# Tuning a minibinder against a Fur family regulator

The target was a Fur family transcriptional regulator from Mycobacterium bohemicum.

Target sequence: MTNKPSVLDPSVAARLGDFLRARGLRRMASRIQVLAVLEPVHGHLPVAEIHQRVRACLPPGAQPPDVATIYRTVTTLVDQGVLHALTLDGGVTTYGLATAPHHHAVCTQCGAIIEVPARQLTSALEHAMAGSSFALSEEAGLTLHGLCPLCQGDPR

Starting binder: FKETIEEAKSLSPEEKMVFAVELAQEIDKLTEAGETPEEELDEMFDLGLEAMTEFYKEYMAAQAAANN

Co-folded model of the target and the binder:
């Protein structure tokens, strides 16, 4: 019924490898492992969580990649435009797939993240930029800060 | 390289998957060292994926048996 995201699934590895190759990137297990963890998330994760999820998917006895490997992998993929980084208040950087532009609202009290519908916000941004020659990136995203409903009921 | 994969075929299903994971990690190390031609890295990746495909079937069967 419910399937774990499977870093070990060779069909997933093949598909993600093809994704990398189509973008001119070397197929590496470290890159595929990170992408496999992030693909079902539909959001962003910090390096520590990505690392834990990769470890959880490997067979017992296999040496998991260390955190430094995960960090280098995600920063490389951000540099190549495959992932994007979102840094939260407090300085924690999280990483997510760049294949779908979207905007986030972050609760400044608890750190809860909600996705803002990109179509409506993107249309507003394009309207605001009307008359300029500036072209917004399809990967552009805004991070808005506020209070989630729970924190509104318990303001600090 | 192919010879090492053939030797691994005598391992238990769990050991085969550990081998497949570790082989992929070694290919990553070669890639980072920058001394292996990209064409060879591509072939190594494809061979490793082929082996992983066969070993994964056995691994999943063993995991299903363990859960039942």
């Amino acid at each position: 019924m419910t399937n774990k995201p499977s870093v070990l699934d060779p069909s997933v590895a093949a598909r993600l490898g093809d994704f990398l190759r189509a973008r001119g990137l070397r197929r590496m297990a470290s890159r595929i492992q990170v992408l496999a963890v992030l693909e079902p998330v539909h959001g962003h994760l910090p390096v520590a969580e990505i690392h834990q999820r990769v470890r959880a998917c490997l067979p017992p006895g296999a040496q998991p990649p260390d955190v430094a490997t995960i960090y280098r992998t995600v920063t490389t993929l951000v540099d190549q435009g495959v992932l994007h980084a979102l840094t939260l208040d407090g300085g924690v950087t999280t990483y997510g797939l760049a294949t779908a532009p979207h905007h986030h609202a972050v609760c400044t009290q608890c750190g809860a993240i909600i996705e803002v519908p990109a179509r409506q916000l993107t249309s507003a941004l394009e309207h605001a930029m009307a008359g300029s020659s500036f072209a917004l990136s399809e990967e552009a995203g805004l991070t808005l800060h506020g209070l989630c409903p729970l924190c509104q009921g318990d303001p600090r | 390289f192919k010879e090492t994969i053939e030797e691994a075929k005598s391992l238990s299903p769990e050991e085969k998957m550990v081998f497949a994971v570790e082989l992929a990690q070694e290919i990553d190390k070669l890639t980072e060292a920058g001394e292996t031609p990209e064409e060879e890295l591509d072939e190594m990746f494809d061979l490793g994926l082929e082996a992983m495909t066969e070993f994964y079937k056995e691994y999943m069967a063993a995991q299903a048996a363990a859960n039942n």

Every structure and outcome here was computed, and no affinity was measured.

## 1. T4L

Thr4, in the binder's first helix, had no lasting contact with the target. Leucine left predicted binding about the same. It made no contact either, so its extra hydrophobic surface apparently went unused, and the starting design remained the running best.

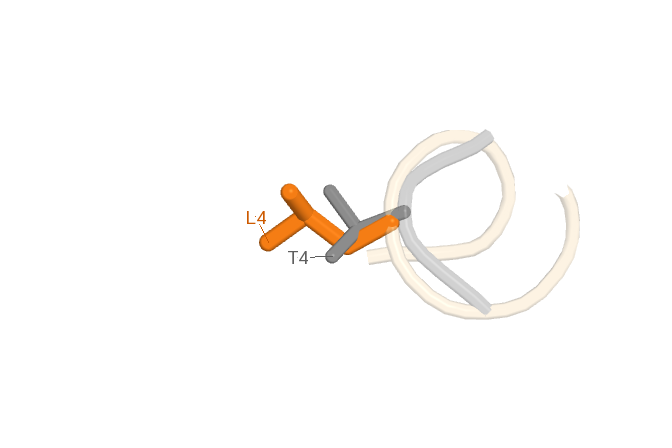
T4L, with no target residue near enough to draw; close-ups show the old side chain in gray, the new in orange and target residues in blue. Throughout, dashed lines are the polar contacts of just the one model drawn; the description keeps to bonds found in a majority of the models.

## 2. E22Y

Glu22, in the binder's second helix, grazed the target's Gly61, Ala62 and Gln63. The tyrosine candidate came out level in the prediction and was set aside. Its ring found no stable partner, suggesting that this loop offered it nowhere to settle.

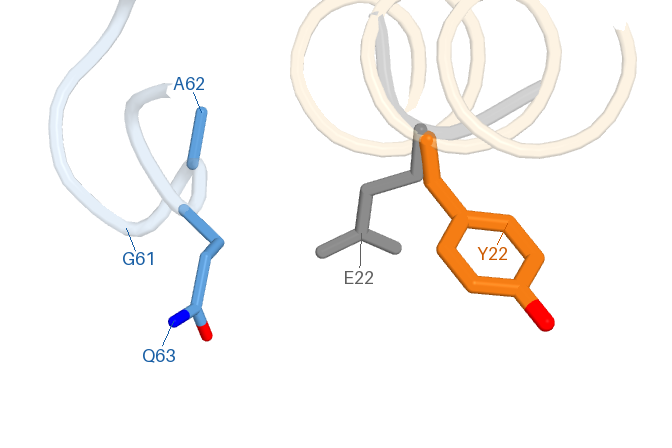
E22Y beside the target's Gly61, Ala62 and Gln63.

## 3. V18T

One turn away, the binder's Val18 rested against target residues Pro59, Gly61 and Ala62. With threonine, the modelled interaction hardly changed, and valine stayed. Threonine lost Pro59 but held the other two, probably because it shares valine's branched shape.

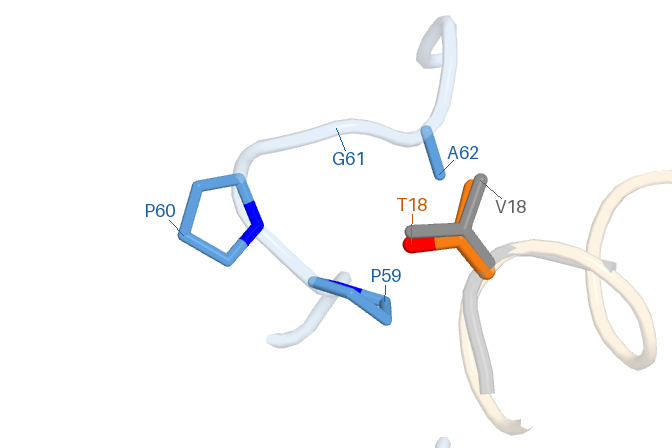
V18T and the target loop from Pro59 to Ala62.

## 4. D42S/D46E

Asp42 and Asp46, in the binder's third helix, both formed salt bridges with the target's Arg27. Substituting both had no clear effect on predicted binding, so neither change was kept. Ser42 hydrogen-bonded to Arg27, while the longer Glu46 bridged to target Arg21 as well as Arg27. A lost charge pair and a new one may have offset each other.

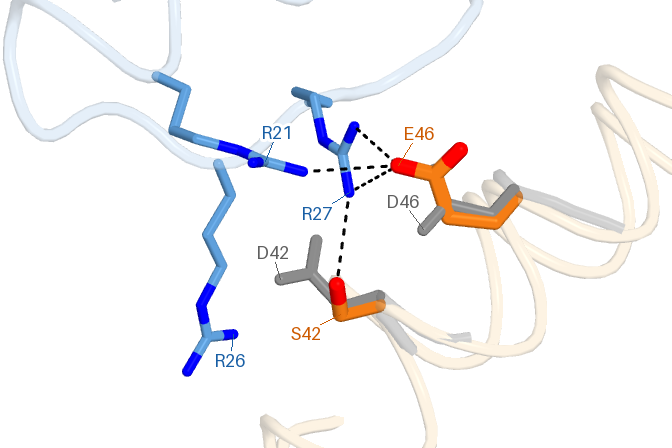
D42S/D46E near the target's Arg21, Arg26 and Arg27.

## 5. E38P

The binder's Glu38, early in the third helix, lay against the target's Arg26. Proline was about an equal predicted binder and was not adopted. It only brushed Arg26, while binder Asp42 gained a backbone hydrogen bond with target Arg27. Proline is often tolerated near the start of a helix, which may explain the lack of a penalty.

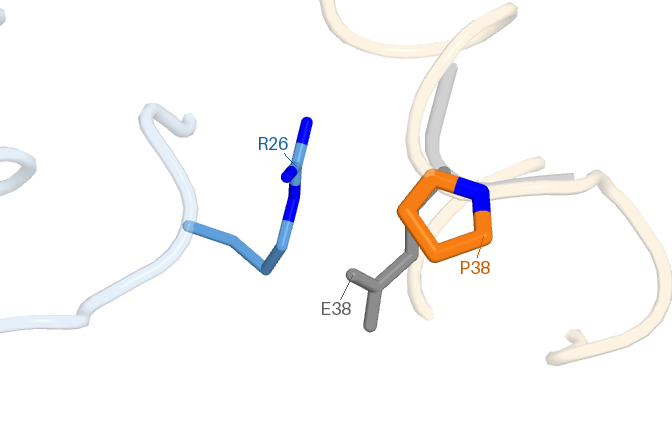
E38P next to the target's Arg26.

## 6. E32Q

Glu32, in the binder's second helix, leaned on target Met28 and formed a salt bridge with target Arg72. Glutamine neither boosted nor diminished predicted binding, and the running best stood. It kept Met28 but lost the bridge, implying that this charge pair contributed little.

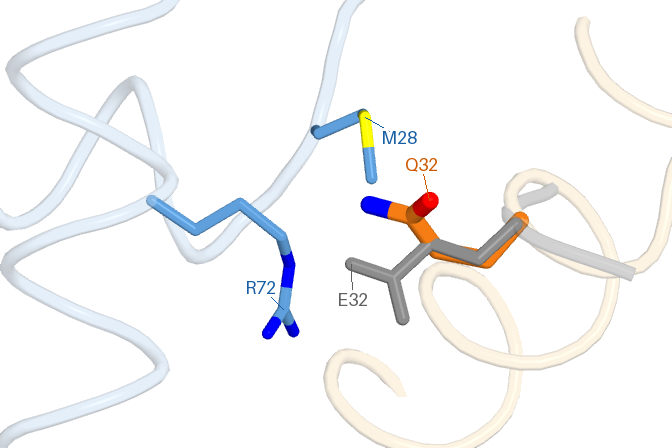
E32Q with the target's Met28 and Arg72.

## 7. L49M

The binder's Leu49, in the third helix, covered target residues Pro10 and Ala14. Methionine drew level in the prediction and was not retained. It touched both and added target Ala13, so either nonpolar side chain seemed adequate for this patch.

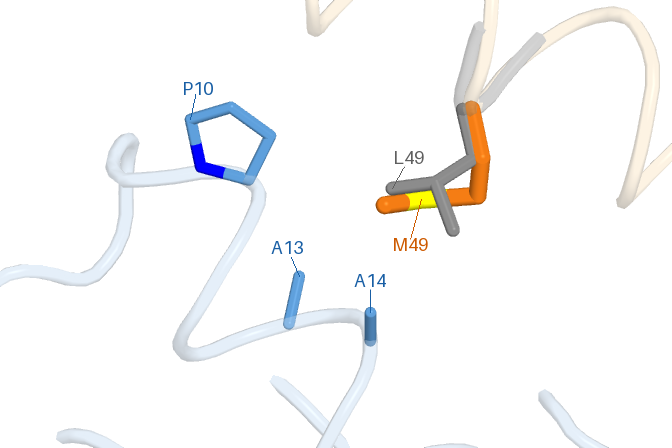
L49M facing the target's Pro10, Ala13 and Ala14.

## 8. E32N

This candidate put asparagine in place of the binder's Glu32, the partner of target Met28 and Arg72. The modelled interaction stayed much as it was, and glutamate remained. The shorter side chain lost the salt bridge and only skimmed Met28, suggesting that even close packing was optional here.

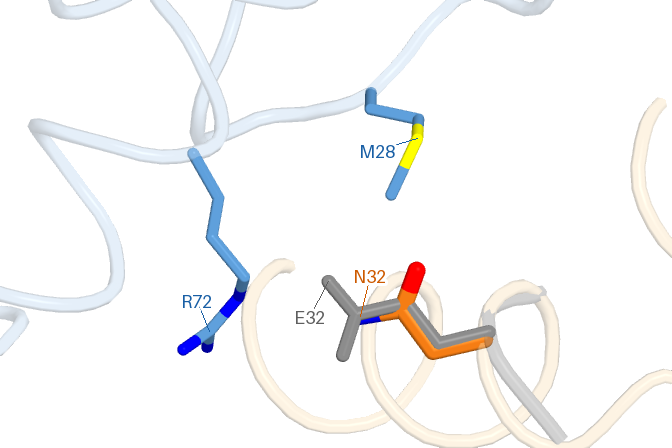
E32N alongside the target's Met28 and Arg72.

## 9. E32L

Leucine was next to replace the binder's Glu32 against target Met28 and Arg72. Predicted binding held steady, and the starting design was still the running best. Leucine contacted Met28 alone. Although it is a natural hydrophobic partner for methionine, this position seemed largely indifferent to polarity.

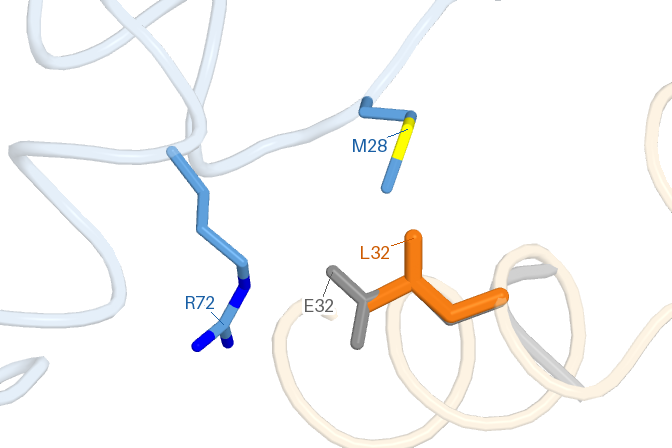
E32L by the target's Met28 and Arg72.

## 10. A24M/Y59M

Ala24, in the binder's second helix, lightly touched target Ala29, and Tyr59, late in the third, sat against target Leu8. The two methionines were predicted to strengthen binding, and this candidate became the running best.

Met24 still only brushed Ala29, while Met59 contacted target Val7 instead of Leu8. Binder Phe45 gained target Met28, but binder Met17 lost Leu8, and binder Leu49 and Thr53 lost target Pro10. The flexible methionines may have let the helices settle differently, though the contacts did not clearly explain the gain and neither substitution was tested alone.

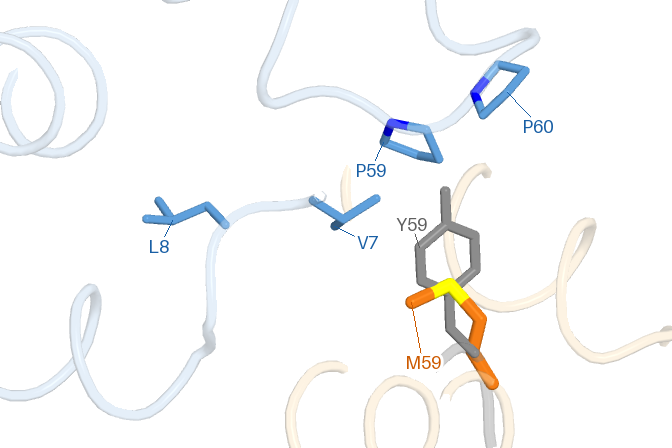
Y59M among the target's Val7, Leu8, Pro59 and Pro60.

## 11. D46E

On the new running best, the binder's Asp46 formed a salt bridge with target Arg27. Glutamate came out neither ahead nor behind in the prediction and was dropped. It reached both Arg21 and Arg27 on the target, while binder Phe45 lost target Met28, possibly cancelling any benefit.

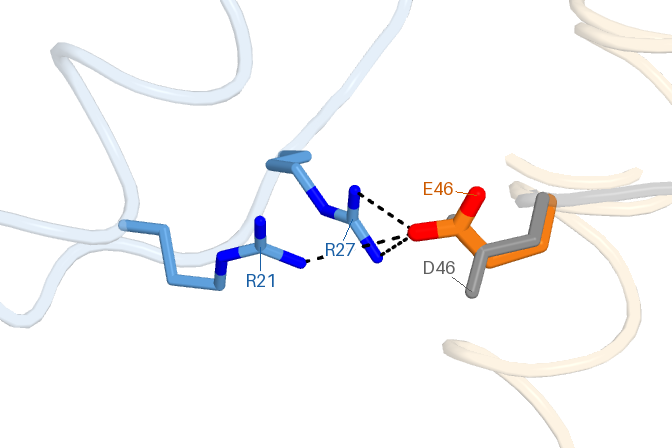
D46E with the target's Arg21 and Arg27.

## 12. F1M

Phe1, at the binder's N-terminus, had no persistent contact with the target. Methionine was predicted to boost binding by a large margin, and it joined Met24 and Met59 in the running best. Met1 made no steady contact either, so the interface did not explain the result. An indirect effect on the binder's modelled fold was one possibility.

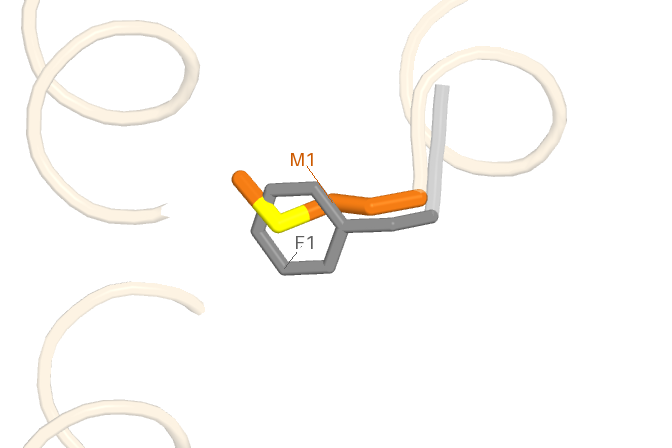
F1M, with no target residue close enough to be shown.

## 13. E22R/M59I

The binder's Glu22 skimmed target Gly61, Ala62 and Gln63, and its Met59 touched target Val7. Arginine and isoleucine together made a comparable predicted binder and were not carried forward. Neither held a stable contact, though binder Val21 picked up target Leu58. The Val7 contact therefore appeared dispensable.

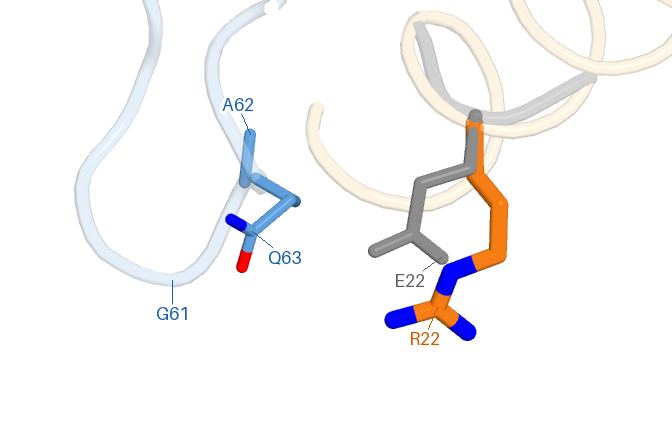
E22R near the target's Gly61, Ala62 and Gln63.

## 14. D46E

In the current running best, the binder's Asp46 already bridged to both Arg21 and Arg27 of the target. Lengthening it to glutamate left the modelled interaction essentially unchanged, and aspartate stayed. Glu46 made the same bridges, so its extra reach probably had nothing to add.

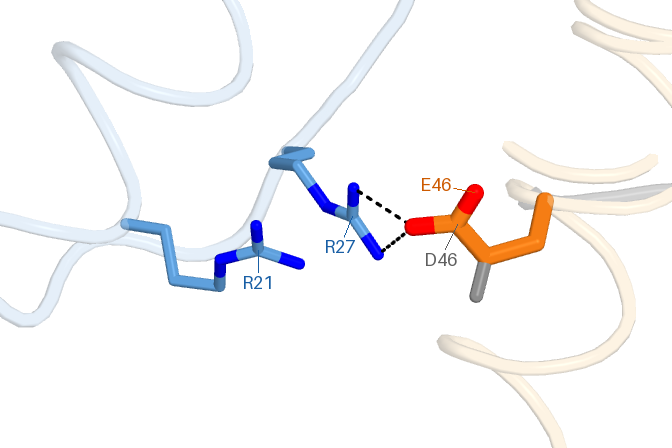
D46E beside the target's Arg21 and Arg27.

## 15. Y56H

Tyr56, in the binder's third helix, lay across target Asp9 and Pro10. Histidine matched it in the prediction and was passed over. The smaller ring kept only Pro10, while binder Glu38 gained a backbone hydrogen bond with target Arg26. Aromatic rings pack well against proline, and either may have sufficed.

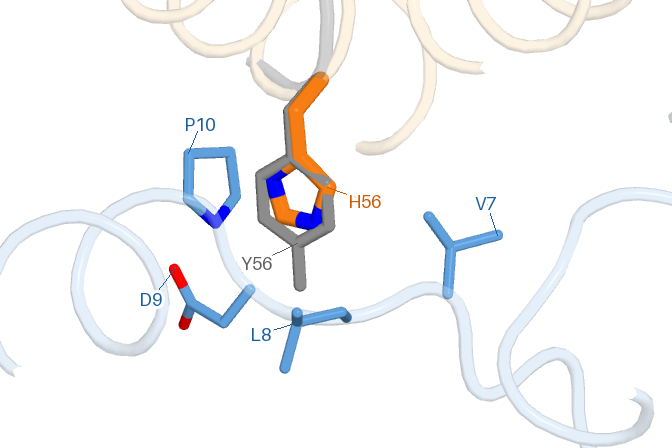
Y56H and the target stretch from Val7 to Pro10.

## 16. E32D/L49F

The binder's Glu32 engaged target Met28 and Arg72, while its Leu49 touched target Ala14. This pair of substitutions made little difference to predicted binding and was not kept. Asp32 lost the salt bridge and just grazed Met28, whereas Phe49 spread over target Pro10, Ala13 and Ala14. Pro10 also swapped binder Met52 for Thr53 as a partner. The patch seemed to accept a larger side chain without clearly rewarding it.

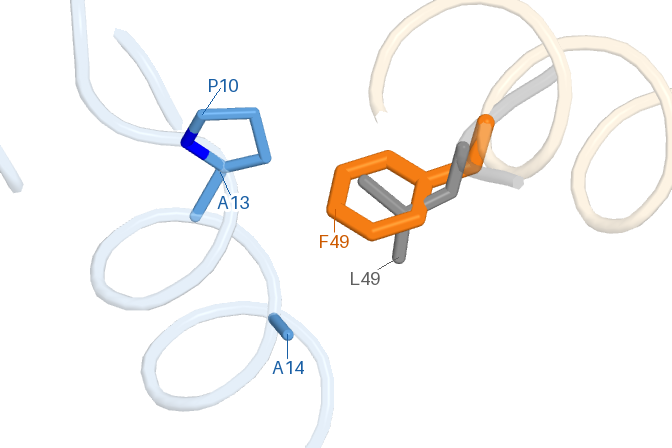
L49F facing the target's Pro10, Ala13 and Ala14.

## 17. D42E

The binder's Asp42 held target Arg27 through a salt bridge and a backbone hydrogen bond. Glutamate was no better or poorer a predicted binder, so the running best stood. It bridged to target Arg21 and Arg27 but lost the hydrogen bond. Since binder Asp46 already served Arg21, another acidic partner may have been redundant.

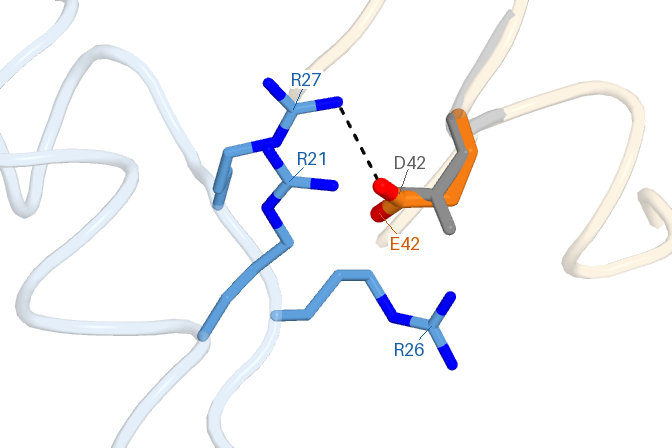
D42E among the target's Arg21, Arg26 and Arg27.

## 18. Q25N/T31E

In the binder's second helix, Gln25 hydrogen-bonded to the backbone of target Gln63, and Thr31 nestled against target Arg26 and Met28. The candidate finished about even in the prediction and was set aside.

Asn25 preserved the hydrogen bond, and Glu31 kept both contacts while adding a salt bridge to Arg26. Binder Val21 gained target Leu58 and binder Glu22 bonded to the Gln63 backbone, but binder Phe45 lost Met28. The new polar contacts may have done little more than replace bonds to water.

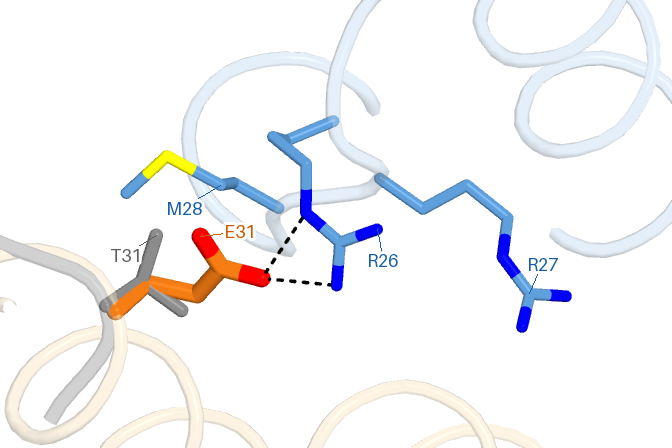
T31E with the target's Arg26, Arg27 and Met28.

## 19. D28E/M59K

Asp28, in the binder's second helix, touched target Met28 and Ala29 and hydrogen-bonded to the backbone of target Ala29 and Ser30, as well as the Ser30 side chain. Binder Met59 touched target Val7. The two substitutions were predicted to weaken binding and were discarded.

Glu28 kept the hydrogen bonds but packed against Ser30 instead of Ala29, and Lys59 had no lasting contact. Binder Met17 lost target Pro59, and binder Phe45 lost Met28. Because Ile59 had given up Val7 without apparent cost, that loss alone was an unlikely cause. The longer acid may have nudged the helix away, or lysine may have suited its nonpolar surroundings poorly; the two effects could not be separated.

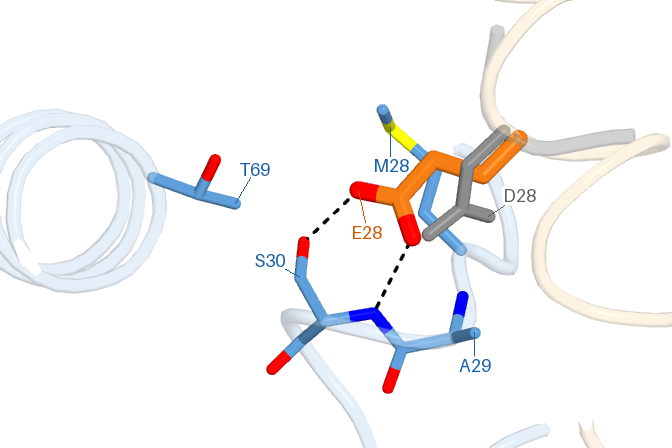
D28E near the target's Met28, Ala29, Ser30 and Thr69.

## What this target wants from a binder

The best design overall was candidate 12, carrying F1M/A24M/Y59M. It was a far better predicted binder than the start, with a confidently modelled interface.

Final binder: MKETIEEAKSLSPEEKMVFAVELMQEIDKLTEAGETPEEELDEMFDLGLEAMTEFYKEMMAAQAAANN

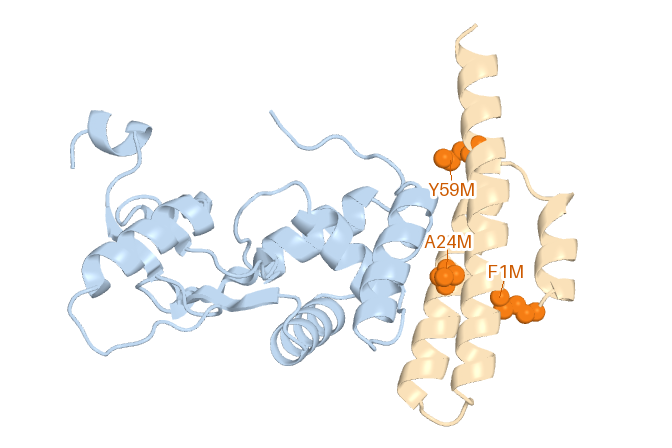
The final complex, with the target in pale blue, the binder in pale orange and the side chains that differ from the start as orange spheres.

The predictions favored keeping an interface built on two binder helices. In the second, nonpolar Met17, Val18 and Val21 met the target loop around Pro59 and Ala62, with threonine tolerated at 18. An amide at 25 bonded to the target's Gln63 backbone, Asp28 gripped target Ala29 and Ser30, and Thr31 lay against target Arg26 and Met28.

In the third helix, acidic Glu38, Asp42 and Asp46 faced the target's Arg21, Arg26 and Arg27, though 38 also accepted proline and 42 accepted serine alongside Glu46. Phe45, never varied, covered target Arg27, Met28 and Ile32. The target patch around Pro10 and Ala14 took a hydrophobic side chain at binder position 49, Met52 and a ring at 56.

The predictions also favored methionine at binder position 1, for reasons the contacts left open, and at 24 and 59 as a pair. Positions 22 and 32 were permissive, and extra salt bridges brought no clear predicted gain. The combination to avoid was glutamate at 28 with lysine at 59.